The target is FlgN, a flagellar protein from Planctomycetota. The site is a long, mostly helical surface where nonpolar side chains lie among charged and polar ones, and the binder is a 75-residue miniprotein with three helices.

Target sequence: MTTTLSQRLRDLVRLLDDMHALHGELLSAVQDKIGAMRRADREGVATVIEREQALIERVQERESCRRMLMDAIGRELGMSPAAARKMNAAALAERLDRPSGARLLTAARSLREAASELAKVNRVAGRMSREIVAHLQRVFESIREVGAEPIGYAPTGTRTSSLEQRLVDAVG

Starting binder: MEEEIESFIEALIDFLERREEEAEADDDDDEEARERRSDTKRLLNLAKFLRILFPHPGHFKRIGKLADKYDDFLQ

In silico complex, binder last:
Amino acid sequence: MTTTLSQRLRDLVRLLDDMHALHGELLSAVQDKIGAMRRADREGVATVIEREQALIERVQERESCRRMLMDAIGRELGMSPAAARKMNAAALAERLDRPSGARLLTAARSLREAASELAKVNRVAGRMSREIVAHLQRVFESIREVGAEPIGYAPTGTRTSSLEQRLVDAVG
Amino acid sequence: MEEEIESFIEALIDFLERREEEAEADDDDDEEARERRSDTKRLLNLAKFLRILFPHPGHFKRIGKLADKYDDFLQ
Repeated sequence: MTTTLSQRLRDLVRLLDDMHALHGELLSAVQDKIGAMRRADREGVATVIEREQALIERVQERESCRRMLMDAIGRELGMSPAAARKMNAAALAERLDRPSGARLLTAARSLREAASELAKVNRVAGRMSREIVAHLQRVFESIREVGAEPIGYAPTGTRTSSLEQRLVDAVG
Repeated sequence: MEEEIESFIEALIDFLERREEEAEADDDDDEEARERRSDTKRLLNLAKFLRILFPHPGHFKRIGKLADKYDDFLQ
């Protein structure tokens, strides 16, 4: 393995380790957001969302760097750009000496596990948000039904159904 | 789409603020009127909480889809 290829692989592993650390920070932020939501801490949620946005941008910057590194590695291996873009960590590891391949696969696995964990906790936060919206919608409809009867409002079942559907669709 | 959620939240807040103004015209000695004012105030606070929670309605999806660009590489 050439000296240039060895350096690019060290840079790739370092980059994957950086992304792993950023996912750890994101996980901590999402957990903090869940806690703030449970306490109805509006300022706390807003602060955490700003932190999450900054971390997302840093991960996206690292992914751009990874794509550039893979282009360079592909050229060192004599691969077409199309082949390099399709090469995953396992395929790259097969082209390396055993110690270098093992380090790459360890970094890739660690990052994959961190991303999976982040996705799981983020689904909890998403569910909490949808439950809050659903609760507000139910209370809002109850208030409209009571208010409409005393002052002659017409029943609004069609409006109620359309509003619920738009809200559910928007939250996703 | 995010603008539609934001529009809905703002419309809900506007509706609840009008409701709060109507409730202030009610007799303070009426227990039912006091309950209506309290309920409206709680809902308004919740709606404003939603406005903070969803300043960017797609934000939760961004985190959930963050790895999509590199997940294939990690295999």

Both the complexes and the binding outcomes described here come from computer modelling, not measurement. Each candidate mutates the binder and is compared with the best design so far, initially the starting one.

## Candidate 1: positions 53 and 62

Q: Leu53, in the binder's second helix, rests on the target's Met37 and Val45, and Arg62, in the third, on its Ile56. What do Leu53 to Met and Arg62 to Val do?

A: Predicted binding is essentially unchanged, and neither is kept. Met53 only grazes the target, while Val62 still meets its Ile56, suggesting that this contact needs no charge.

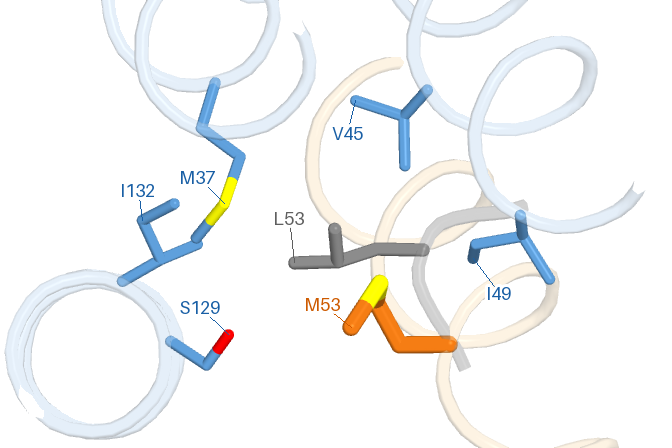
Leu53 to Met near target Met37, Val45 and Ile49, with the old side chain gray, the new one orange and target residues blue. Here and below, any dashes link polar atoms that lie close in one sampled model; a bond that most other predictions lack is treated as absent in the text.

## Candidate 2: position 66

Q: Leu66, in the third helix, touches the target's Val59. How does Leu66 to Met fare?

A: There is no clear predicted change, so Leu stays. The flexible Met also reaches target His23, Leu26 and Ile56, but touching more residues apparently adds little here.

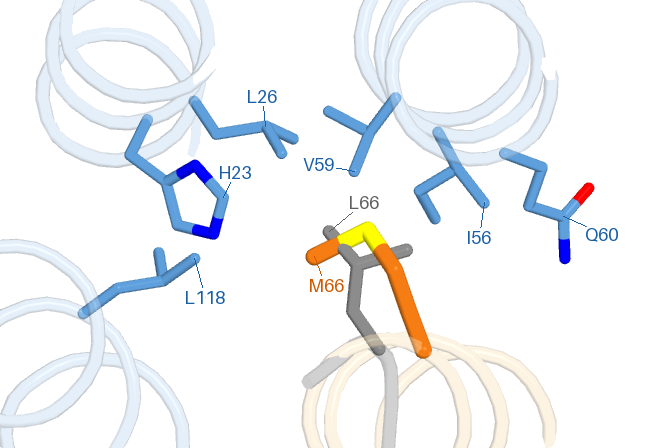
Leu66 to Met among target His23, Leu26, Ile56 and Val59.

## Candidate 3: position 52

Q: Ile52, in the second helix, lies against the target's Arg42 and Ala46. What follows from Ile52 to Asn?

A: Predicted binding holds level, and Ile is retained. Asn barely reaches the target, though a hydrogen bond between binder Arg62 and target Gln60 appears and may compensate.

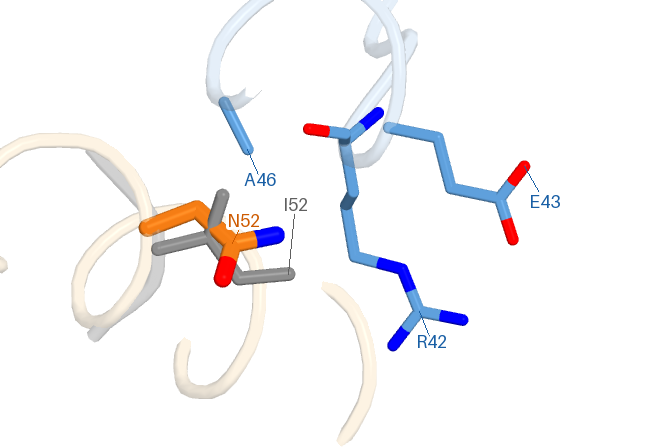
Ile52 to Asn beside target Arg42 and Ala46.

## Candidate 4: positions 47, 62 and 70

Q: Ala47 brushes the target's Leu136, and Arg62 meets its Ile56. Tyr70, in the third helix, sits against target Met19, Val59 and Glu63 and hydrogen-bonds to target His23. What about Ala47 to Met, Arg62 to Ala and Tyr70 to Leu?

A: This is a predicted loss, and the set is dropped. Met47 finds no stable partner, Ala62 hardly touches, and Leu70 settles on target Met19 and Leu111. The binder shifts, losing first-helix packing on target Leu136 and Phe140. That may be the cost, but no single mutation can be blamed.

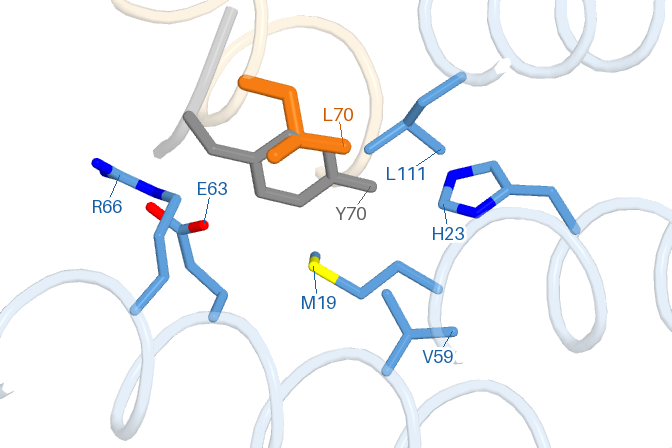
Tyr70 to Leu near target Met19, His23 and Leu111.

## Candidate 5: positions 19 and 70

Q: Arg19, in the first helix, skims the target's Ile143 and Gly147, while Tyr70 bonds to its His23. What comes of Arg19 to His with Tyr70 to Arg?

A: Predicted binding is reduced, so both are discarded. Neither new residue holds a steady contact. A charged Arg plausibly suits the nonpolar patch around target Met19 poorly, though His19 could also contribute.

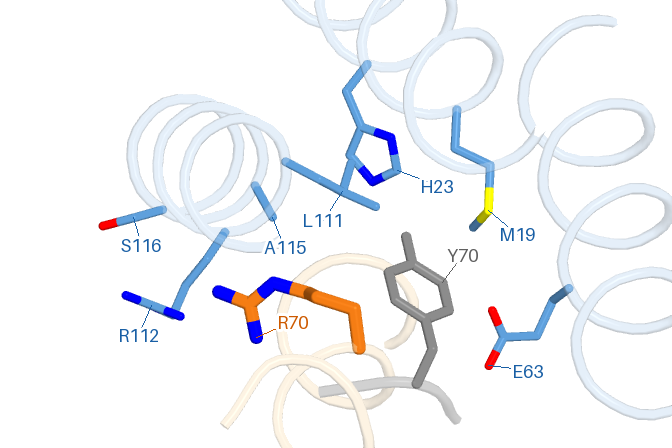
Tyr70 to Arg near target Met19, His23 and Glu63.

## Candidate 6: positions 40 and 56

Q: Thr40, in the second helix, has no steady target contact, and His56, in the following loop, just brushes the target's Gln53. What do Thr40 to Asn and His56 to Asn bring?

A: They bring a predicted gain, making this the best design so far. Asn40 remains out of contact and Asn56 still grazes target Gln53, so the contacts offer no explanation.

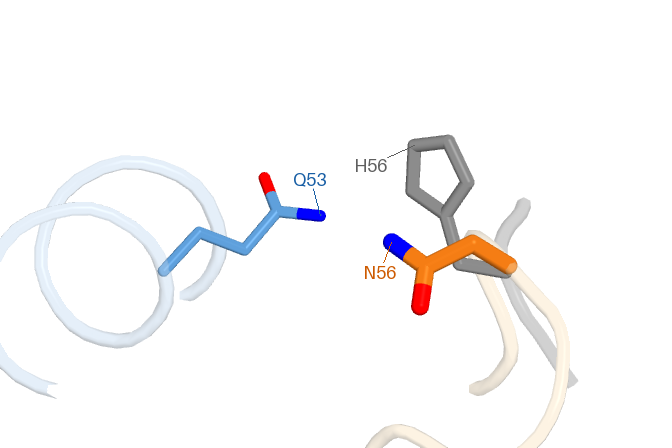
His56 to Asn beside target Gln53.

## Candidate 7: positions 60, 66 and 69

Q: In the third helix, Phe60 covers the target's Lys33, Ala125, Gly126 and Ser129, Leu66 touches its Val59, and Lys69 meets its Glu63 near the like-charged Arg67. How do Phe60 to Asp, Leu66 to Ser and Lys69 to Arg fare?

A: Predicted binding is reduced, and none is kept. Asp60 forms a salt bridge with target Lys33, Ser66 hydrogen-bonds to target His23, and Arg69 stays on target Glu63. These links may not repay the lost packing, position 60's backbone bond to target Asn122, and binder Tyr70's bond to target His23.

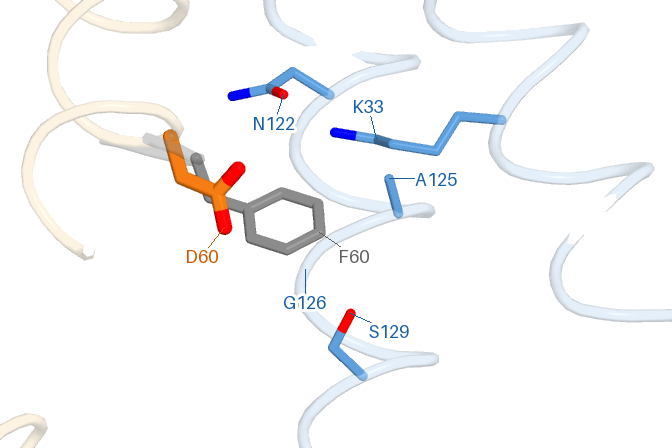
Phe60 to Asp near target Lys33, Asn122 and Gly126.

## Candidate 8: position 73

Q: Near the binder's end, Phe73 nestles among the target's Leu16, Arg66, Met70, Asn88 and Ala89. What happens with Phe73 to Met?

A: The predicted loss is large, and Phe stays. Met keeps a backbone hydrogen bond to target Ala89 but packs only on target Arg66, and binder Tyr70 loses its bond to target His23. Met seems to give up the ring's packing without offering a comparable interaction.

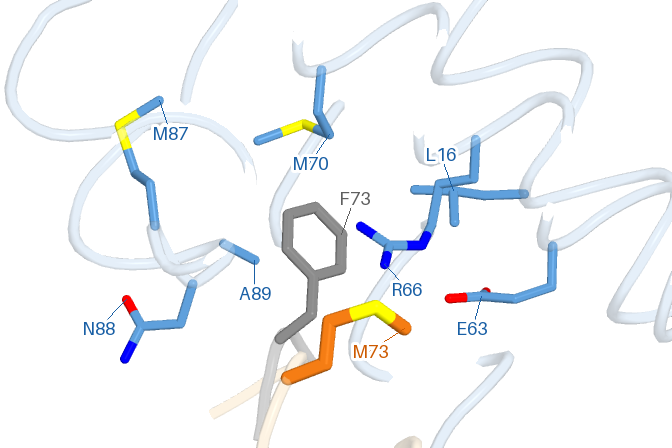
Phe73 to Met near target Leu16, Arg66, Met70 and Ala89.

## Candidate 9: positions 58, 60 and 70

Q: Gly58, in the loop, has no steady contact, Phe60 lies across the target's Lys33 and Gly126, and Tyr70 bonds to its His23. What about Gly58 to Pro, Phe60 to Glu and Tyr70 to Leu?

A: Predicted binding is improved, and the set carries forward. In a shifted pose, Pro58 grazes target Ile49 and may stiffen the loop. Glu60 keeps the backbone bond to target Asn122 and pairs with target Arg130, which the shorter Asp did not. Leu70 meets target Met19 and Leu111, as it did in the unsuccessful candidate 4, so the credit belongs to the combination.

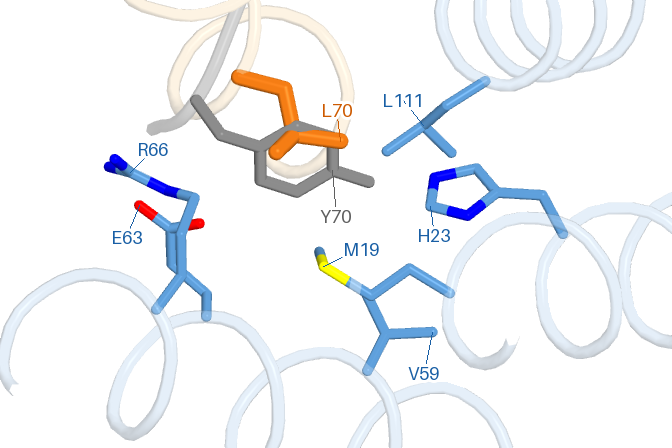
Tyr70 to Leu among target Met19, His23, Val59 and Leu111.

## Candidate 10: position 63

Q: Ile63, in the third helix, sits between the target's Leu26, Ile56, Leu118 and Asn122. What does Ile63 to Trp do?

A: The outcome is a predicted loss, so Ile remains. Trp reaches target His23 and Val59, but the binder moves and its second helix loses contacts with target Phe140 and Arg42. The ring is probably too bulky for the existing fit.

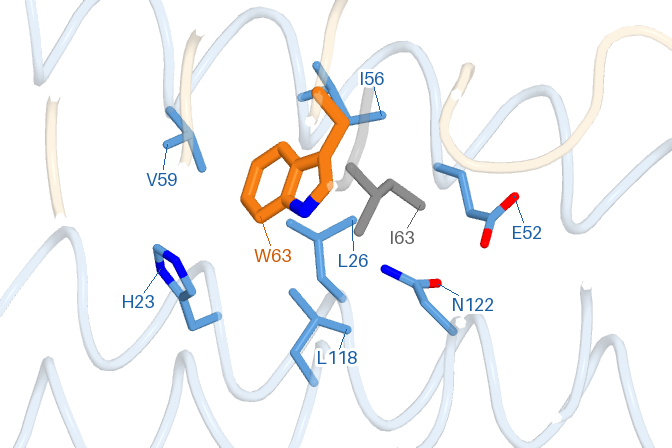
Ile63 to Trp among target His23, Leu26, Ile56 and Leu118.

## Candidate 11: positions 5, 43 and 52

Q: Ile5, in the first helix, has no steady contact, while in the second Leu43 touches the target's Phe140 and Ile52 its Arg42. What follows from Ile5 to Asp, Leu43 to Ile and Ile52 to Trp?

A: Predicted binding is sharply reduced, and all are dropped. Asp5 and Ile43 lack stable contacts, Trp52 rests on target Ala46, and the shifted binder loses its hold on target Arg42. Trp's bulk is one possible cause, though it is not tested alone.

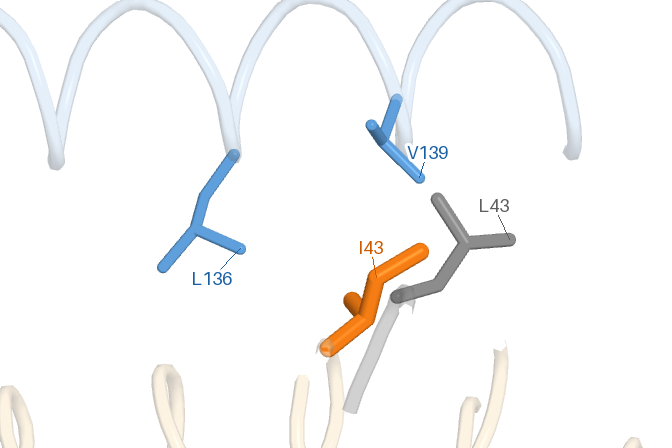
Leu43 to Ile near target Leu136 and Val139, with the old binder laid onto the new pose.

## Candidate 12: position 52

Q: Ile52 still leans on the target's Arg42. How does Ile52 to Met compare?

A: A predicted gain makes this the best design so far. Met stretches across target Arg42, Val45, Ala46 and Ile49. Its slim, nonpolar chain likely follows this surface better than branched Ile, polar Asn or bulky Trp.

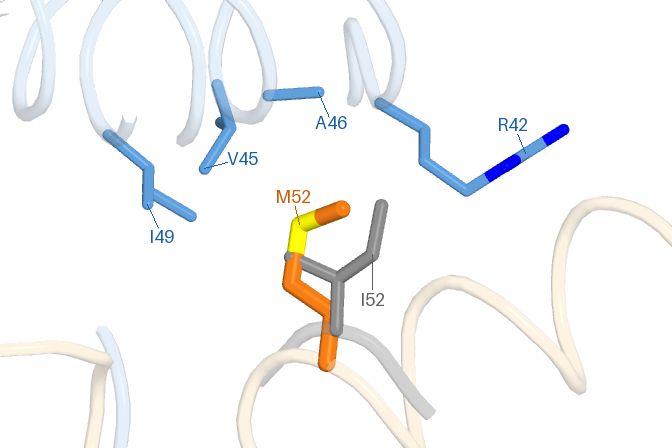
Ile52 to Met against target Arg42, Val45, Ala46 and Ile49.

## Candidate 13: position 12

Q: Leu12, in the first helix, presses on the target's Phe140. What comes of Leu12 to Phe?

A: Predicted binding is reduced, and Leu stays. Phe12 keeps that contact, but binder Leu46 loses target Leu136 and Phe140, suggesting that the larger ring disturbs neighbouring packing.

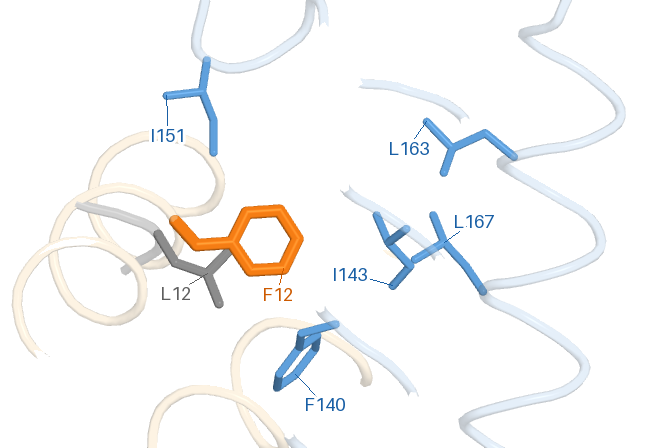
Leu12 to Phe near target Phe140, Ile143 and Ile151.

## Candidate 14: positions 12, 39 and 59

Q: Leu12 touches the target's Phe140, and Asp39, in the second helix, has no steady partner. In the loop, His59 lies on target Ile49 and Ile56 and hydrogen-bonds to target Glu52 and Gln53. What about Leu12 to Phe, Asp39 to Arg and His59 to Tyr?

A: A large predicted loss rules the set out. Phe12 meets target Leu136 and Phe140, Arg39 skims target Ile151, and Tyr59 loses the bond to target Glu52. The pose shifts, and this candidate alone cannot apportion blame.

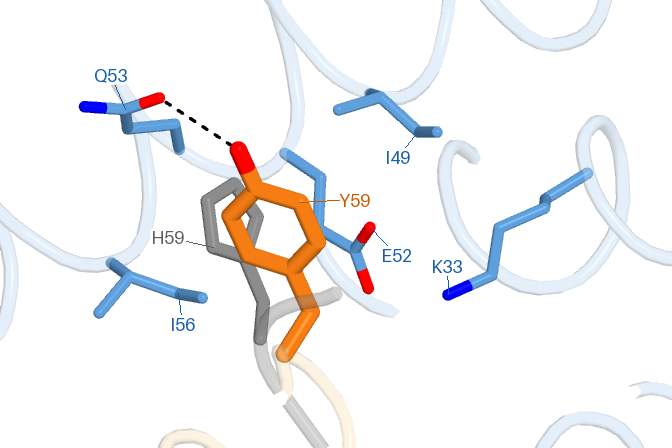
His59 to Tyr near target Ile49, Glu52 and Gln53.

## Candidate 15: position 39

Q: Asp39 has no steady target contact. What does Asp39 to Arg do alone?

A: Predicted binding is about the same, so Asp is retained. Arg forms a salt bridge with target Glu164 and touches target Val168. Such pairs often gain little when water competes for both charges.

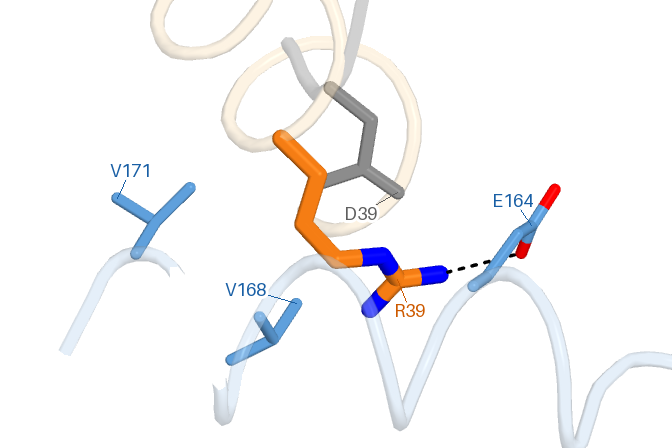
Asp39 to Arg near target Glu164 and Val168.

## Candidate 16: position 59

Q: His59 bonds to the target's Glu52 and Gln53. What does His59 to Tyr do alone?

A: It produces a large predicted loss and is discarded. Tyr keeps the bond to target Gln53 but loses target Glu52, and the second helix slips off target Phe140. The compact His ring seems to position the binder, and this mutation could explain much of candidate 14's result.

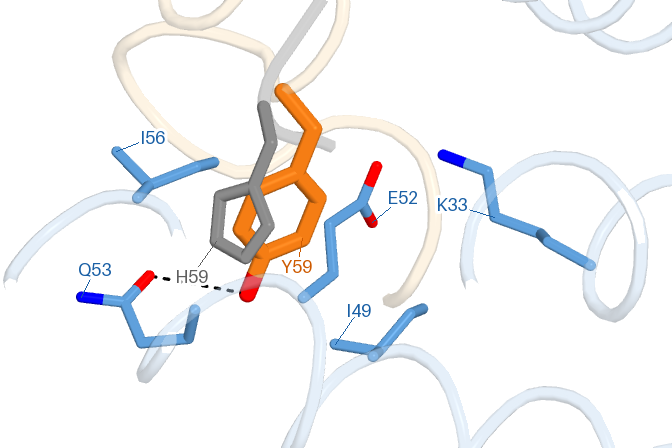
His59 to Tyr beside target Glu52, Gln53 and Ile56.

## Candidate 17: positions 39, 62 and 73

Q: Asp39 lacks a partner, Arg62 touches the target's Ile56 and bonds to its Gln53, and Phe73 sits by its Leu16, Arg66 and Met70. How do Asp39 to Glu, Arg62 to Lys and Phe73 to Glu fare?

A: Predicted binding barely changes, and none is adopted. Glu39 stays free, Lys62 keeps only the packing on target Ile56, and Glu73 forms a salt bridge with target Arg66. That pairing, unavailable to Met, may offset the missing ring, though the other mutations cloud the comparison.

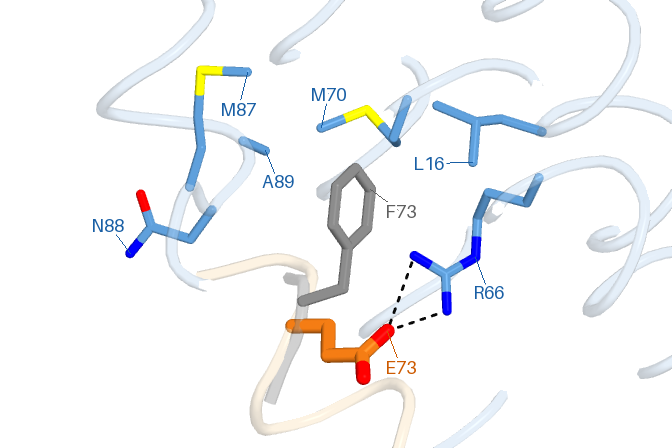
Phe73 to Glu near target Leu16, Arg66 and Met70.

## Candidate 18: position 46

Q: Leu46, in the second helix, packs against the target's Leu136 and Phe140. What follows from Leu46 to Gly?

A: Predicted binding is unchanged overall, and Leu stays. Gly hardly touches that patch, but new contacts, including binder Arg19 with target Ile151 and binder Asp39 with target Val168, may make up the difference.

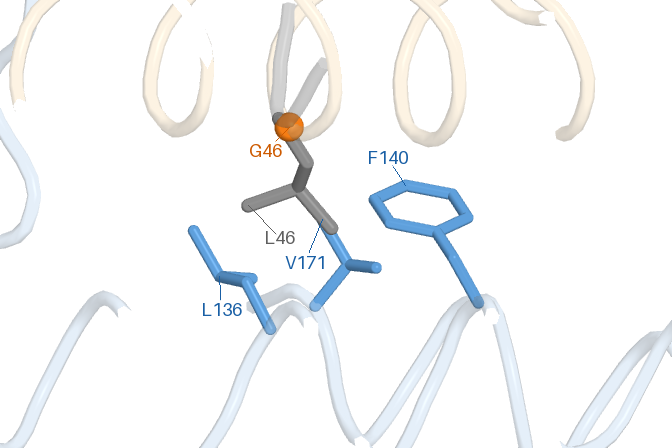
Leu46 to Gly near target Leu136, Phe140 and Val171.

## What the predictions favor

The best design overall is candidate 12, carrying Thr40 to Asn, Ile52 to Met, His56 to Asn, Gly58 to Pro, Phe60 to Glu and Tyr70 to Leu. Its modelled interface is confident, and its predicted binding is greatly improved over the start.

Final binder: MEEEIESFIEALIDFLERREEEAEADDDDDEEARERRSDNKRLLNLAKFLRMLFPNPPHEKRIGKLADKLDDFLQ

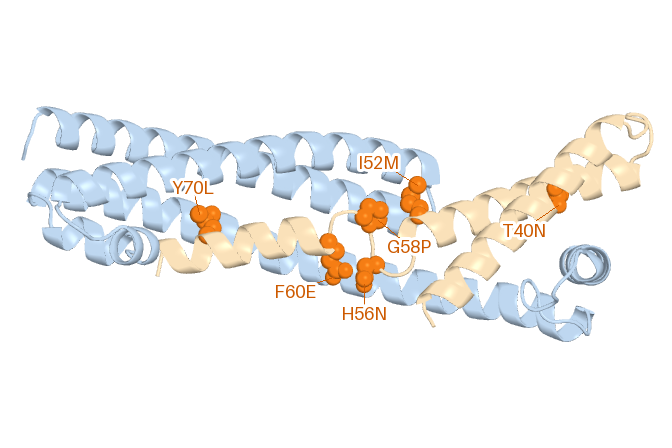
The whole final complex, with the target pale blue, the binder pale orange and side chains that differ from the start as orange spheres.

The predictions favor nonpolar side chains of well-matched size: binder Leu12 on target Phe140, Met52 along target Val45 and Ile49, and Ile63 between target Leu26 and Leu118. Binder Phe73 suits the pocket by target Leu16 and Met70, although Glu is tolerated there in one combination.

Among polar contacts, binder His59 bonding to target Glu52 and Gln53 has the clearest support. Binder Glu60 facing target Arg130 and Leu70 on target Met19 and Leu111 are favored as a set with Pro58, as are Asn40 and Asn56 as a pair. Binder positions 39 and 46 appear forgiving.

The predictions argue against larger rings at binder positions 12, 59 and 63, against Met at 73 and, less certainly, against Trp at 52 or Arg at 70. On this target, a new contact is worth judging by what happens to the rest of the interface.